Biochemist: What is the target, and where is its site?

Structural biologist: It is a DUF393 domain-containing protein from an Acidobacteriota bacterium. The site spans a largely hydrophobic strand and nearby helices and loops. All structures and outcomes here come from computation, not experiment.

Biochemist: The target sequence is MLLIAYDGECSLCIRRADWLKRQDTQAQLMLFPLQHPELVRMAPELAGRKLHGQVHGMDLTTREVFIAEELLRPLLRALPRWAWLTPFLLIPGLRSWIGRWFLSKT

The starting 88-residue minibinder, our first reference, is DYYYLKKKAEKIKDEVKKEGLKFDSFVEWGSKDQLDLIFLAATEKDGKKIKNFLKKKYPKALIKLNRRKAPKSVPGRKEEWLVVIRLQ

The predicted pose of the binder on its target:
Amino acid sequence: MLLIAYDGECSLCIRRADWLKRQDTQAQLMLFPLQHPELVRMAPELAGRKLHGQVHGMDLTTREVFIAEELLRPLLRALPRWAWLTPFLLIPGLRSWIGRWFLSKT
Amino acid sequence: DYYYLKKKAEKIKDEVKKEGLKFDSFVEWGSKDQLDLIFLAATEKDGKKIKNFLKKKYPKALIKLNRRKAPKSVPGRKEEWLVVIRLQ
């Protein structure tokens, strides 16, 4: 299960989170705004962090933290429809282009 | 309807409590159209009891049991178990 913390004051980030929620057919994502009261209980490693224009996440099984484009691989693994895209992340330019999708707008 | 899903969430939480099933935490997350309820169990056995109870009561719902590594803030515990039920 992958937890993703995003900027709850950013309308674009909210829309991206809503889109990801609709893709999560296996209930493997937890999409919390940074302001969510349960974030400290679920992911104390992310609580109090400043995003610095980047989305943060954590694999709840290992408690490994992922920042920005590092989230692409665990995210694709969590979404069965999209898991087949994982090999394309070996293409450096493509990874950077897709990874920009995870940055906050600031 | 957000109010409807929130009321159903509280009903399910109360049903799990009334059955005497143990969970350390209850978290809800989602939107008006989809709400995930999460019961945090300390052991796989406790998590499986909650999952089996919910499967009997809500057979059409998506229900998952996930293992996670316990946070360092919970000393003496290495693993926790998340029972997820999705309301739509």
């Amino acid at each position: 299960m992958l937890l993703i913390a995003y900027d709850g004051e950013c309308s674009l980030c909210i829309r991206r989170a809503d889109w990801l929620k609709r893709q999560d057919t296996q209930a493997q994502l937890m999409l919390f705004p940074l302001q969510h009261p349960e974030l400290v209980r679920m992911a104390p490693e992310l609580a109090g962090r400043k995003l610095h224009g980047q989305v943060h996440g954590m694999d709840l099984t290992t408690r490994e933290v992922f920042i920005a484009e590092e989230l692409l691989r665990p995210l694709l693994r969590a979404l069965p429809r999209w898991a087949w895209l994982t090999p394309f992340l070996l293409i450096p330019g493509l990874r950077s282009w897709i990874g920009r999708w995870f940055l906050s707008k600031t | 309807d957000y109010y409807y899903l929130k009321k159903k969430a509280e009903k399910i939480k109360d049903e799990v409590k009334k059955e005497g099933l143990k969970f350390d935490s209850f978290v809800e997350w989602g939107s008006k159209d989809q709400l995930d309820l999460i019961f945090l169990a300390a052991t796989e056995k406790d998590g499986k009891k909650i999952k089996n109870f919910l499967k009997k009561k809500y057979p059409k719902a998506l229900i998952k049991l996930n293992r996670r590594k316990a946070p360092k803030s919970v000393p003496g515990r290495k693993e926790e178990w998340l029972v997820v039920i999705r309301l739509q």

Binder Ser31, in the first strand, grazes target Lys21. What would you anticipate with alanine in its place?

Structural biologist: Essentially no change in predicted binding. Alanine rests against Lys21, apparently adding little.

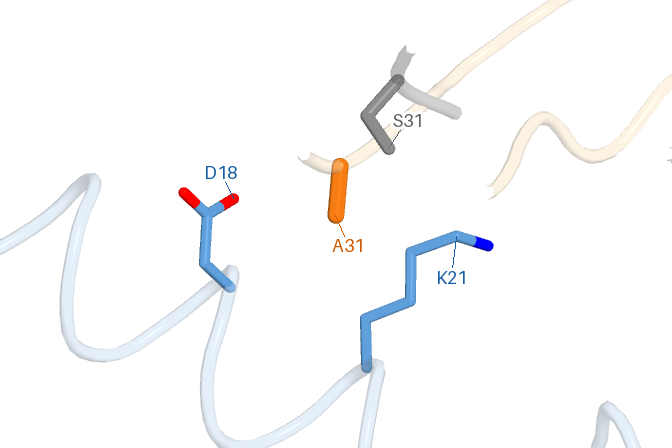
Alanine in place of Ser31, with the old side chain gray, the new one orange, and target Asp18 and Lys21 blue. The close-ups each come from a single predicted structure, whose polar contacts are dashed; some don't hold up in repeat predictions, and the text doesn't count them.

Biochemist: Binder Lys64, in the third strand, hydrogen-bonds to target Gln26. Does phenylalanine in its place impair binding?

Structural biologist: Yes, predicted binding is impaired. The ring lies against target Gln26 and Ala27, and may suit this rather polar loop poorly.

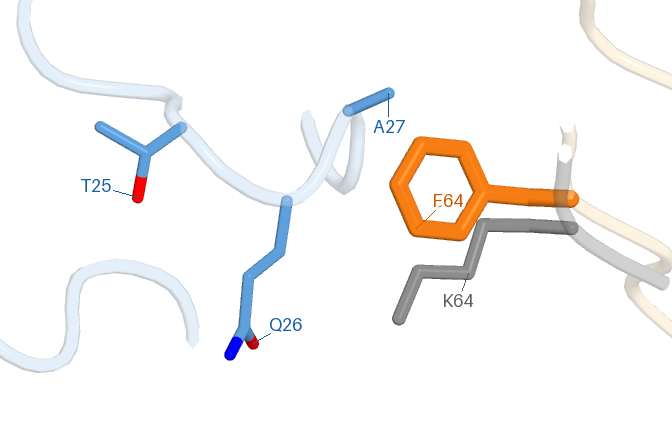
Phenylalanine in place of Lys64, near target Gln26 and Ala27.

Biochemist: Our first-strand Val27 contacts target Phe32, Glu38 and Met42. Describe the effect of proline in its place.

Structural biologist: Predicted affinity rises, and this mutant becomes the reference. Proline keeps those partners while binder Trp29 loses Phe32, so contacts don't explain the gain.

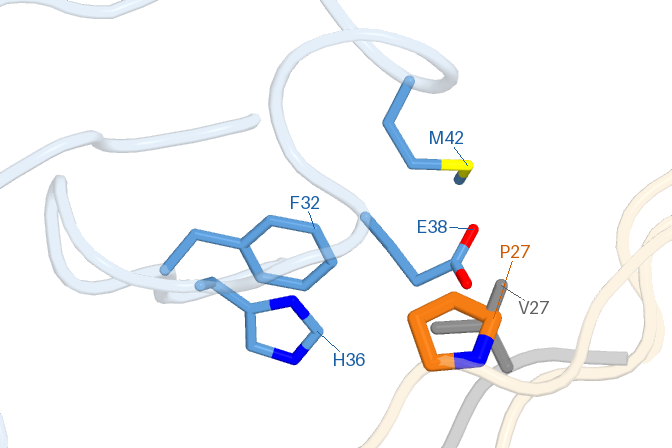
Proline in place of Val27, near target Phe32, Glu38 and Met42.

Biochemist: Our Lys64 bonds to target Gln26, while our Asn66 brushes target Met1 and Gln28. What would histidine and serine in their respective places do?

Structural biologist: Essentially nothing to predicted binding. Histidine touches Met1 and hydrogen-bonds to Gln28 and the target's Ala27 backbone, perhaps replacing the lost bond. Serine hardly reaches Met1.

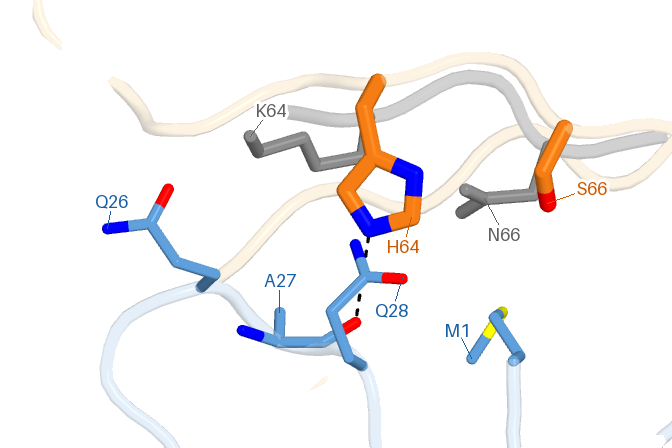
Histidine and serine in place of Lys64 and Asn66, near target Met1 and Gln28.

Biochemist: Our second-strand Ile38 contacts target Met30, and our loop residue Ser73 skims target Pro44. Do valine and threonine in their respective places hurt?

Structural biologist: No, predicted binding improves, and both are kept. Valine eases away from Met30, threonine settles against Pro44, and binder Trp29 gains target Met1 and Leu29, bonding to the latter's backbone. Either mutation could be responsible.

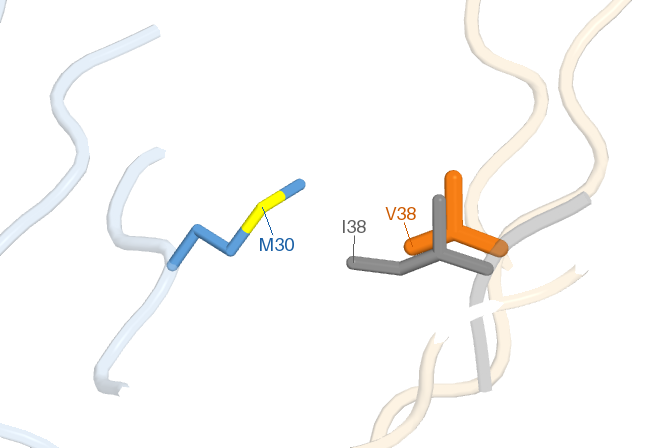
Valine in place of Ile38, near target Met30.

Biochemist: Our Ser31 grazes target Asp18 and Lys21. Our third-strand Arg68 contacts target Met42 and Leu60, bonding to Met42's backbone, near target Arg41 and Arg63. Describe the effect of alanine and methionine in their respective places.

Structural biologist: Predicted affinity holds steady. Alanine brushes target Asp18 and Arg22. Methionine keeps the packing, and reduced charge repulsion may offset the lost bond.

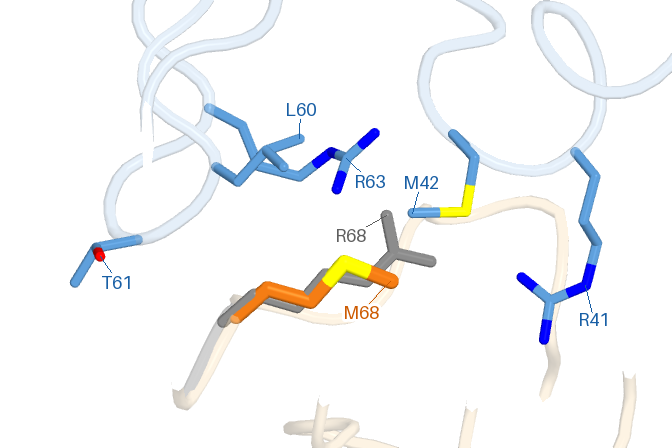
Methionine in place of Arg68, near target Met42 and Leu60.

Biochemist: Binder loop residues Leu21 and Pro75 lack lasting target contacts. What do you expect from phenylalanine and lysine in their respective places?

Structural biologist: Much the same predicted binding. Neither newcomer engages the target consistently.

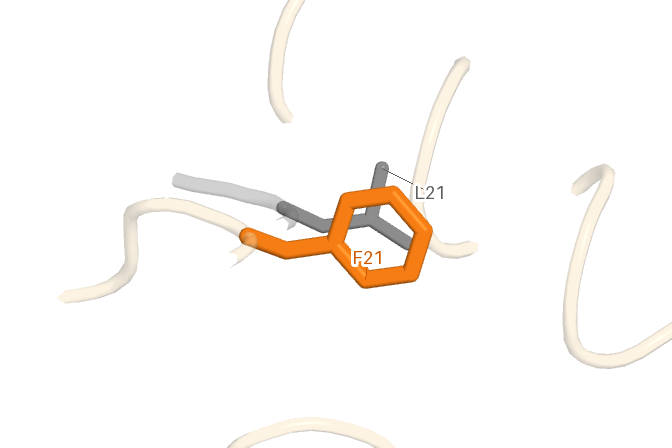
Phenylalanine in place of Leu21, with no target residue nearby.

Biochemist: Our first-strand Trp29 contacts target Met1 and Leu29 through Phe32, and our loop Pro71 meets target Pro44 and Arg63. Do isoleucine and aspartate in their respective places impair binding?

Structural biologist: Yes, severely, in the prediction. Isoleucine retains Met30 through Phe32 but loses Met1 and the Leu29 backbone bond, while aspartate scarcely reaches proline's partners. Either loss could matter.

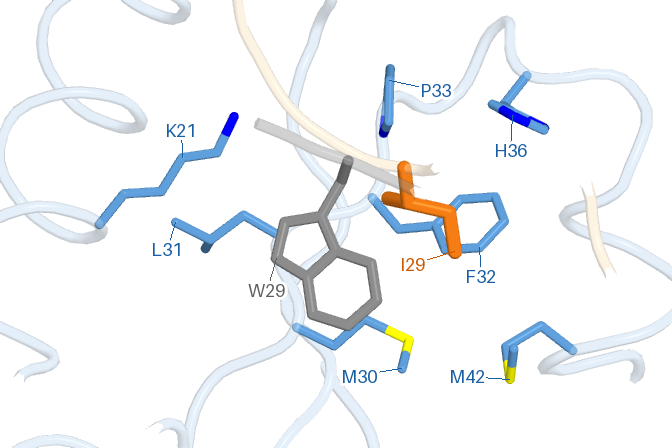
Isoleucine in place of Trp29, near target Met30, Leu31 and Phe32.

Biochemist: Our loop Leu62 leans on target Gln26. How does affinity respond to valine in its place?

Structural biologist: Predicted affinity falls. Valine only grazes target Thr25 and Ala27, probably being too short, and binder Trp29 loses its bond to target Leu29.

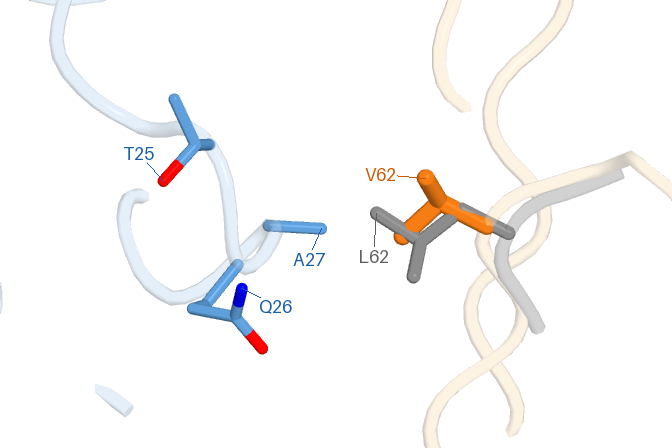
Valine in place of Leu62, near target Thr25, Gln26 and Ala27.

Biochemist: Our first-strand Glu28 bonds through its backbone to target His36, and our second-strand Gln34 bonds to target Lys21's backbone. What would you anticipate from asparagine and isoleucine in their respective places?

Structural biologist: A predicted improvement, giving a new reference. Asparagine contacts target Met30 and hydrogen-bonds to Lys21 and the target's Leu31 backbone. Isoleucine lies against target Lys21 and Arg22. Binder Phe26 gains target Met30, Phe32 and Glu38 as our Trp29 loses contacts, suggesting that the strand reseats. Neither mutation can be credited alone.

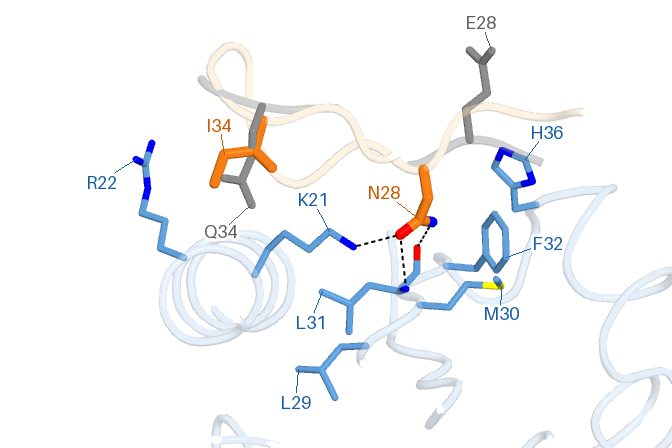
Asparagine and isoleucine in place of Glu28 and Gln34, near target Lys21, Arg22 and Leu31.

Biochemist: Our Ser31 now hydrogen-bonds to target Arg22, and our Arg68 still holds target Met42 and Leu60. Do alanine and methionine in their respective places hurt here?

Structural biologist: No, predicted binding is left intact. Alanine meets target Lys21 and methionine preserves the packing, so both hydrogen bonds seem dispensable.

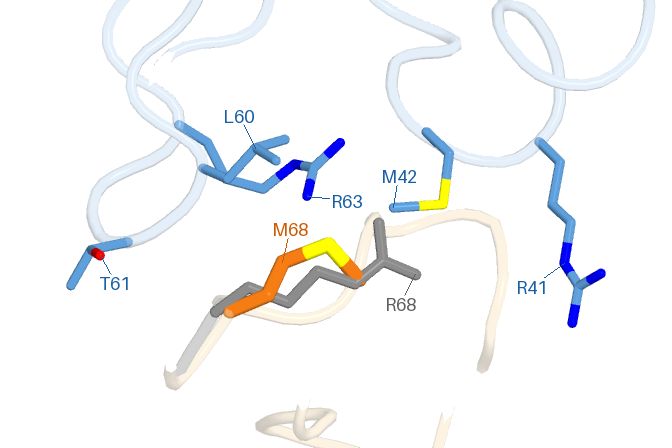
Methionine in place of Arg68, near target Met42 and Leu60.

Biochemist: Describe the effect of methionine in place of that same Arg68, plus leucine in place of Lys69, which touches target Arg63 and bonds through its backbone to target Leu60, Thr61 and Arg63.

Structural biologist: Predicted affinity stays level. Methionine packs as before, and leucine contacts target Thr62 and Arg63, keeping the bonds to Leu60 and Arg63. Position 69 probably works mainly through its backbone.

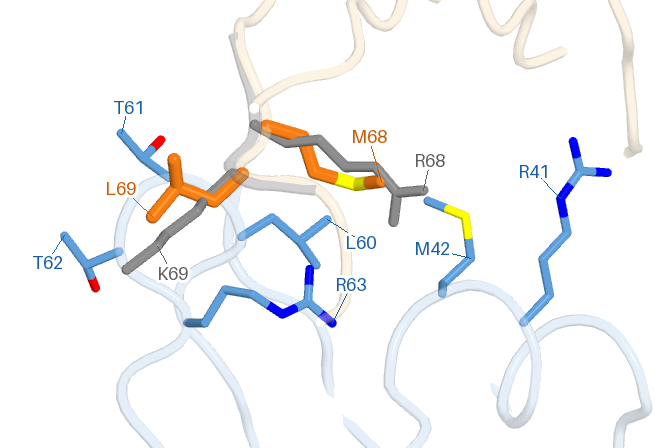
Methionine and leucine in place of Arg68 and Lys69, near target Leu60 and Arg63.

Biochemist: Our Lys64 rests on and bonds to target Gln26. What would valine in its place bring?

Structural biologist: Essentially no predicted change. Valine hardly reaches that loop, suggesting that phenylalanine's earlier cost reflects bulk more than the missing bond.

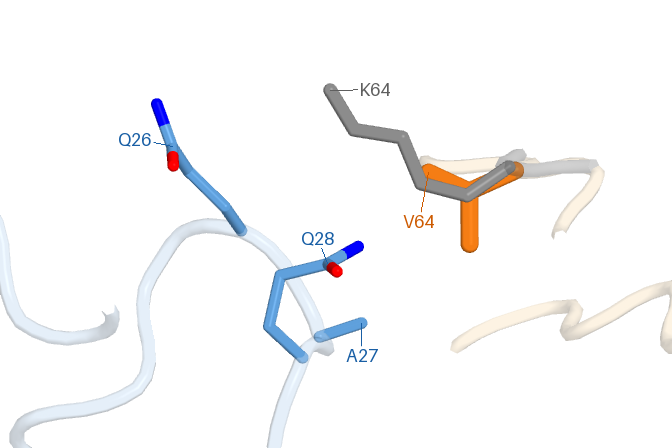
Valine in place of Lys64, near target Gln26, Ala27 and Gln28.

Biochemist: Our fourth-strand Arg86 forms a salt bridge with target Asp24, bonds to its backbone and touches target Ala27, near target Lys21. Does glutamate in its place impair binding?

Structural biologist: Yes, predicted binding weakens. Glutamate pairs with Lys21 instead, and binder Asn28 loses its bond to that lysine. The new bridge apparently cannot repay the losses.

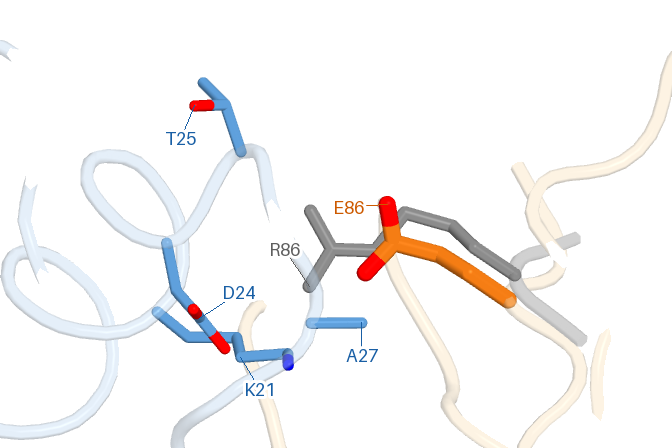
Glutamate in place of Arg86, near target Lys21 and Asp24.

Biochemist: Our Ser31 bonds to target Arg22, and our fourth-strand Leu82 contacts target Met42. Describe the effect of threonine and glutamate in their respective places.

Structural biologist: Predicted affinity drops. Threonine meets target Asp18 and Arg22, glutamate touches target Met1 instead of Met42, and binder Phe26 leaves target Met30 and Phe32. Lost hydrophobic packing is a plausible cause, though neither mutation is isolated.

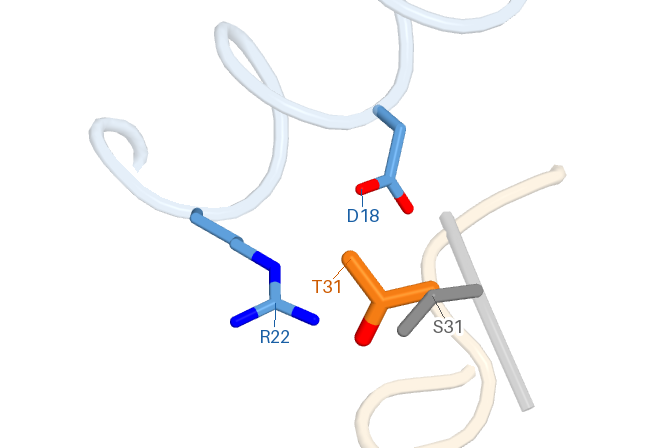
Threonine in place of Ser31, near target Asp18 and Arg22.

Biochemist: Our Trp29 has no persistent target contact in this reference. What do you expect with serine in its place?

Structural biologist: About the same predicted binding. Serine touches target Phe32 and bonds to target Lys21 and the Leu31 backbone. Binder Pro27 gains contacts while our Phe26 and Asn28 lose some, perhaps an even trade.

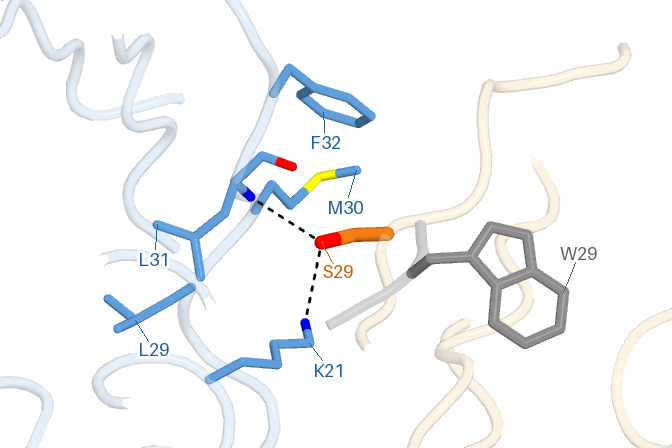
Serine in place of Trp29, near target Lys21, Leu31 and Phe32.

Biochemist: Our Asn28 engages target Lys21, Met30 and Leu31, and our Asn66 touches target Met1. Do glutamate and phenylalanine in their respective places hurt?

Structural biologist: Yes, predicted binding suffers greatly. Phenylalanine contacts target Met1 and Gln28. Glutamate returns to its backbone bond with target His36, and binder Phe26 loses target Met30, Phe32 and Glu38. This may undo the strand's reseating, though the new ring could contribute.

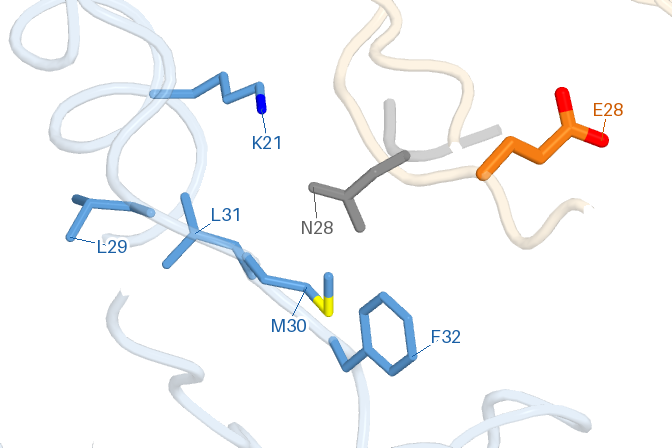
Glutamate in place of Asn28, near target Lys21, Met30 and Leu31.

Biochemist: Describe the effect of alanine alone in place of Ser31, which still bonds to target Arg22.

Structural biologist: Predicted affinity holds steady. Alanine sits against target Asp18 and Lys21, again suggesting that the hydroxyl is optional.

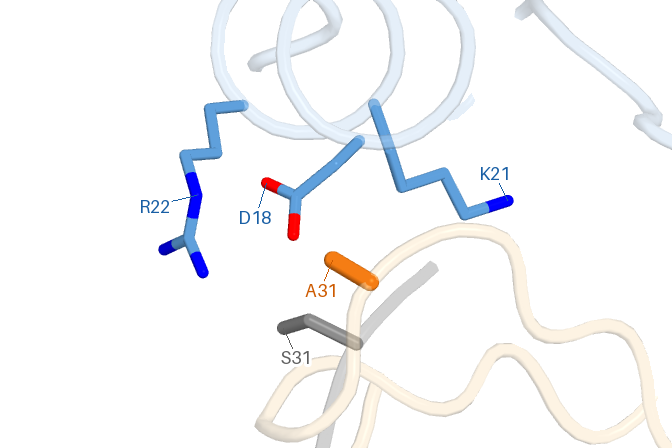
Alanine in place of Ser31, near target Asp18, Lys21 and Arg22.

Biochemist: Which design comes out best?

Structural biologist: The one carrying Pro27, Asn28, Ile34, Val38 and Thr73. It is predicted to bind far better than the start, with a confidently modelled interface. Its sequence is DYYYLKKKAEKIKDEVKKEGLKFDSFPNWGSKDILDLVFLAATEKDGKKIKNFLKKKYPKALIKLNRRKAPKTVPGRKEEWLVVIRLQ

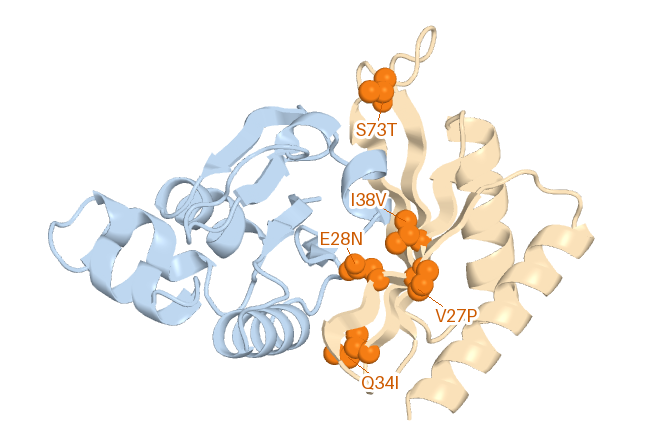
The final complex, with the target pale blue, the binder pale orange and mutated side chains as orange spheres.

Biochemist: What does this target want from a binder?

Structural biologist: The predictions favor an aromatic ring at binder position 26 over target Met30 and Phe32, followed by proline at 27. They favor hydrogen-bonding asparagine at 28 together with hydrophobic isoleucine at 34, around target Lys21, and valine at 38 together with threonine at 73. Binder leucines at 62 and 82 cover target Gln26 and Met42, arginine at 86 pairs with target Asp24, and the backbone at 69 bonds to target Leu60.

Binder positions 31, 68 and 69 tolerate some substitution, as does 29 once Asn28 and Ile34 are present. The predictions disfavor phenylalanine at 64, shortening at 62 and charge reversal at 86. Acidic residues at 28, 71 and 82, and isoleucine at 29, also look risky, though that evidence comes from paired mutations.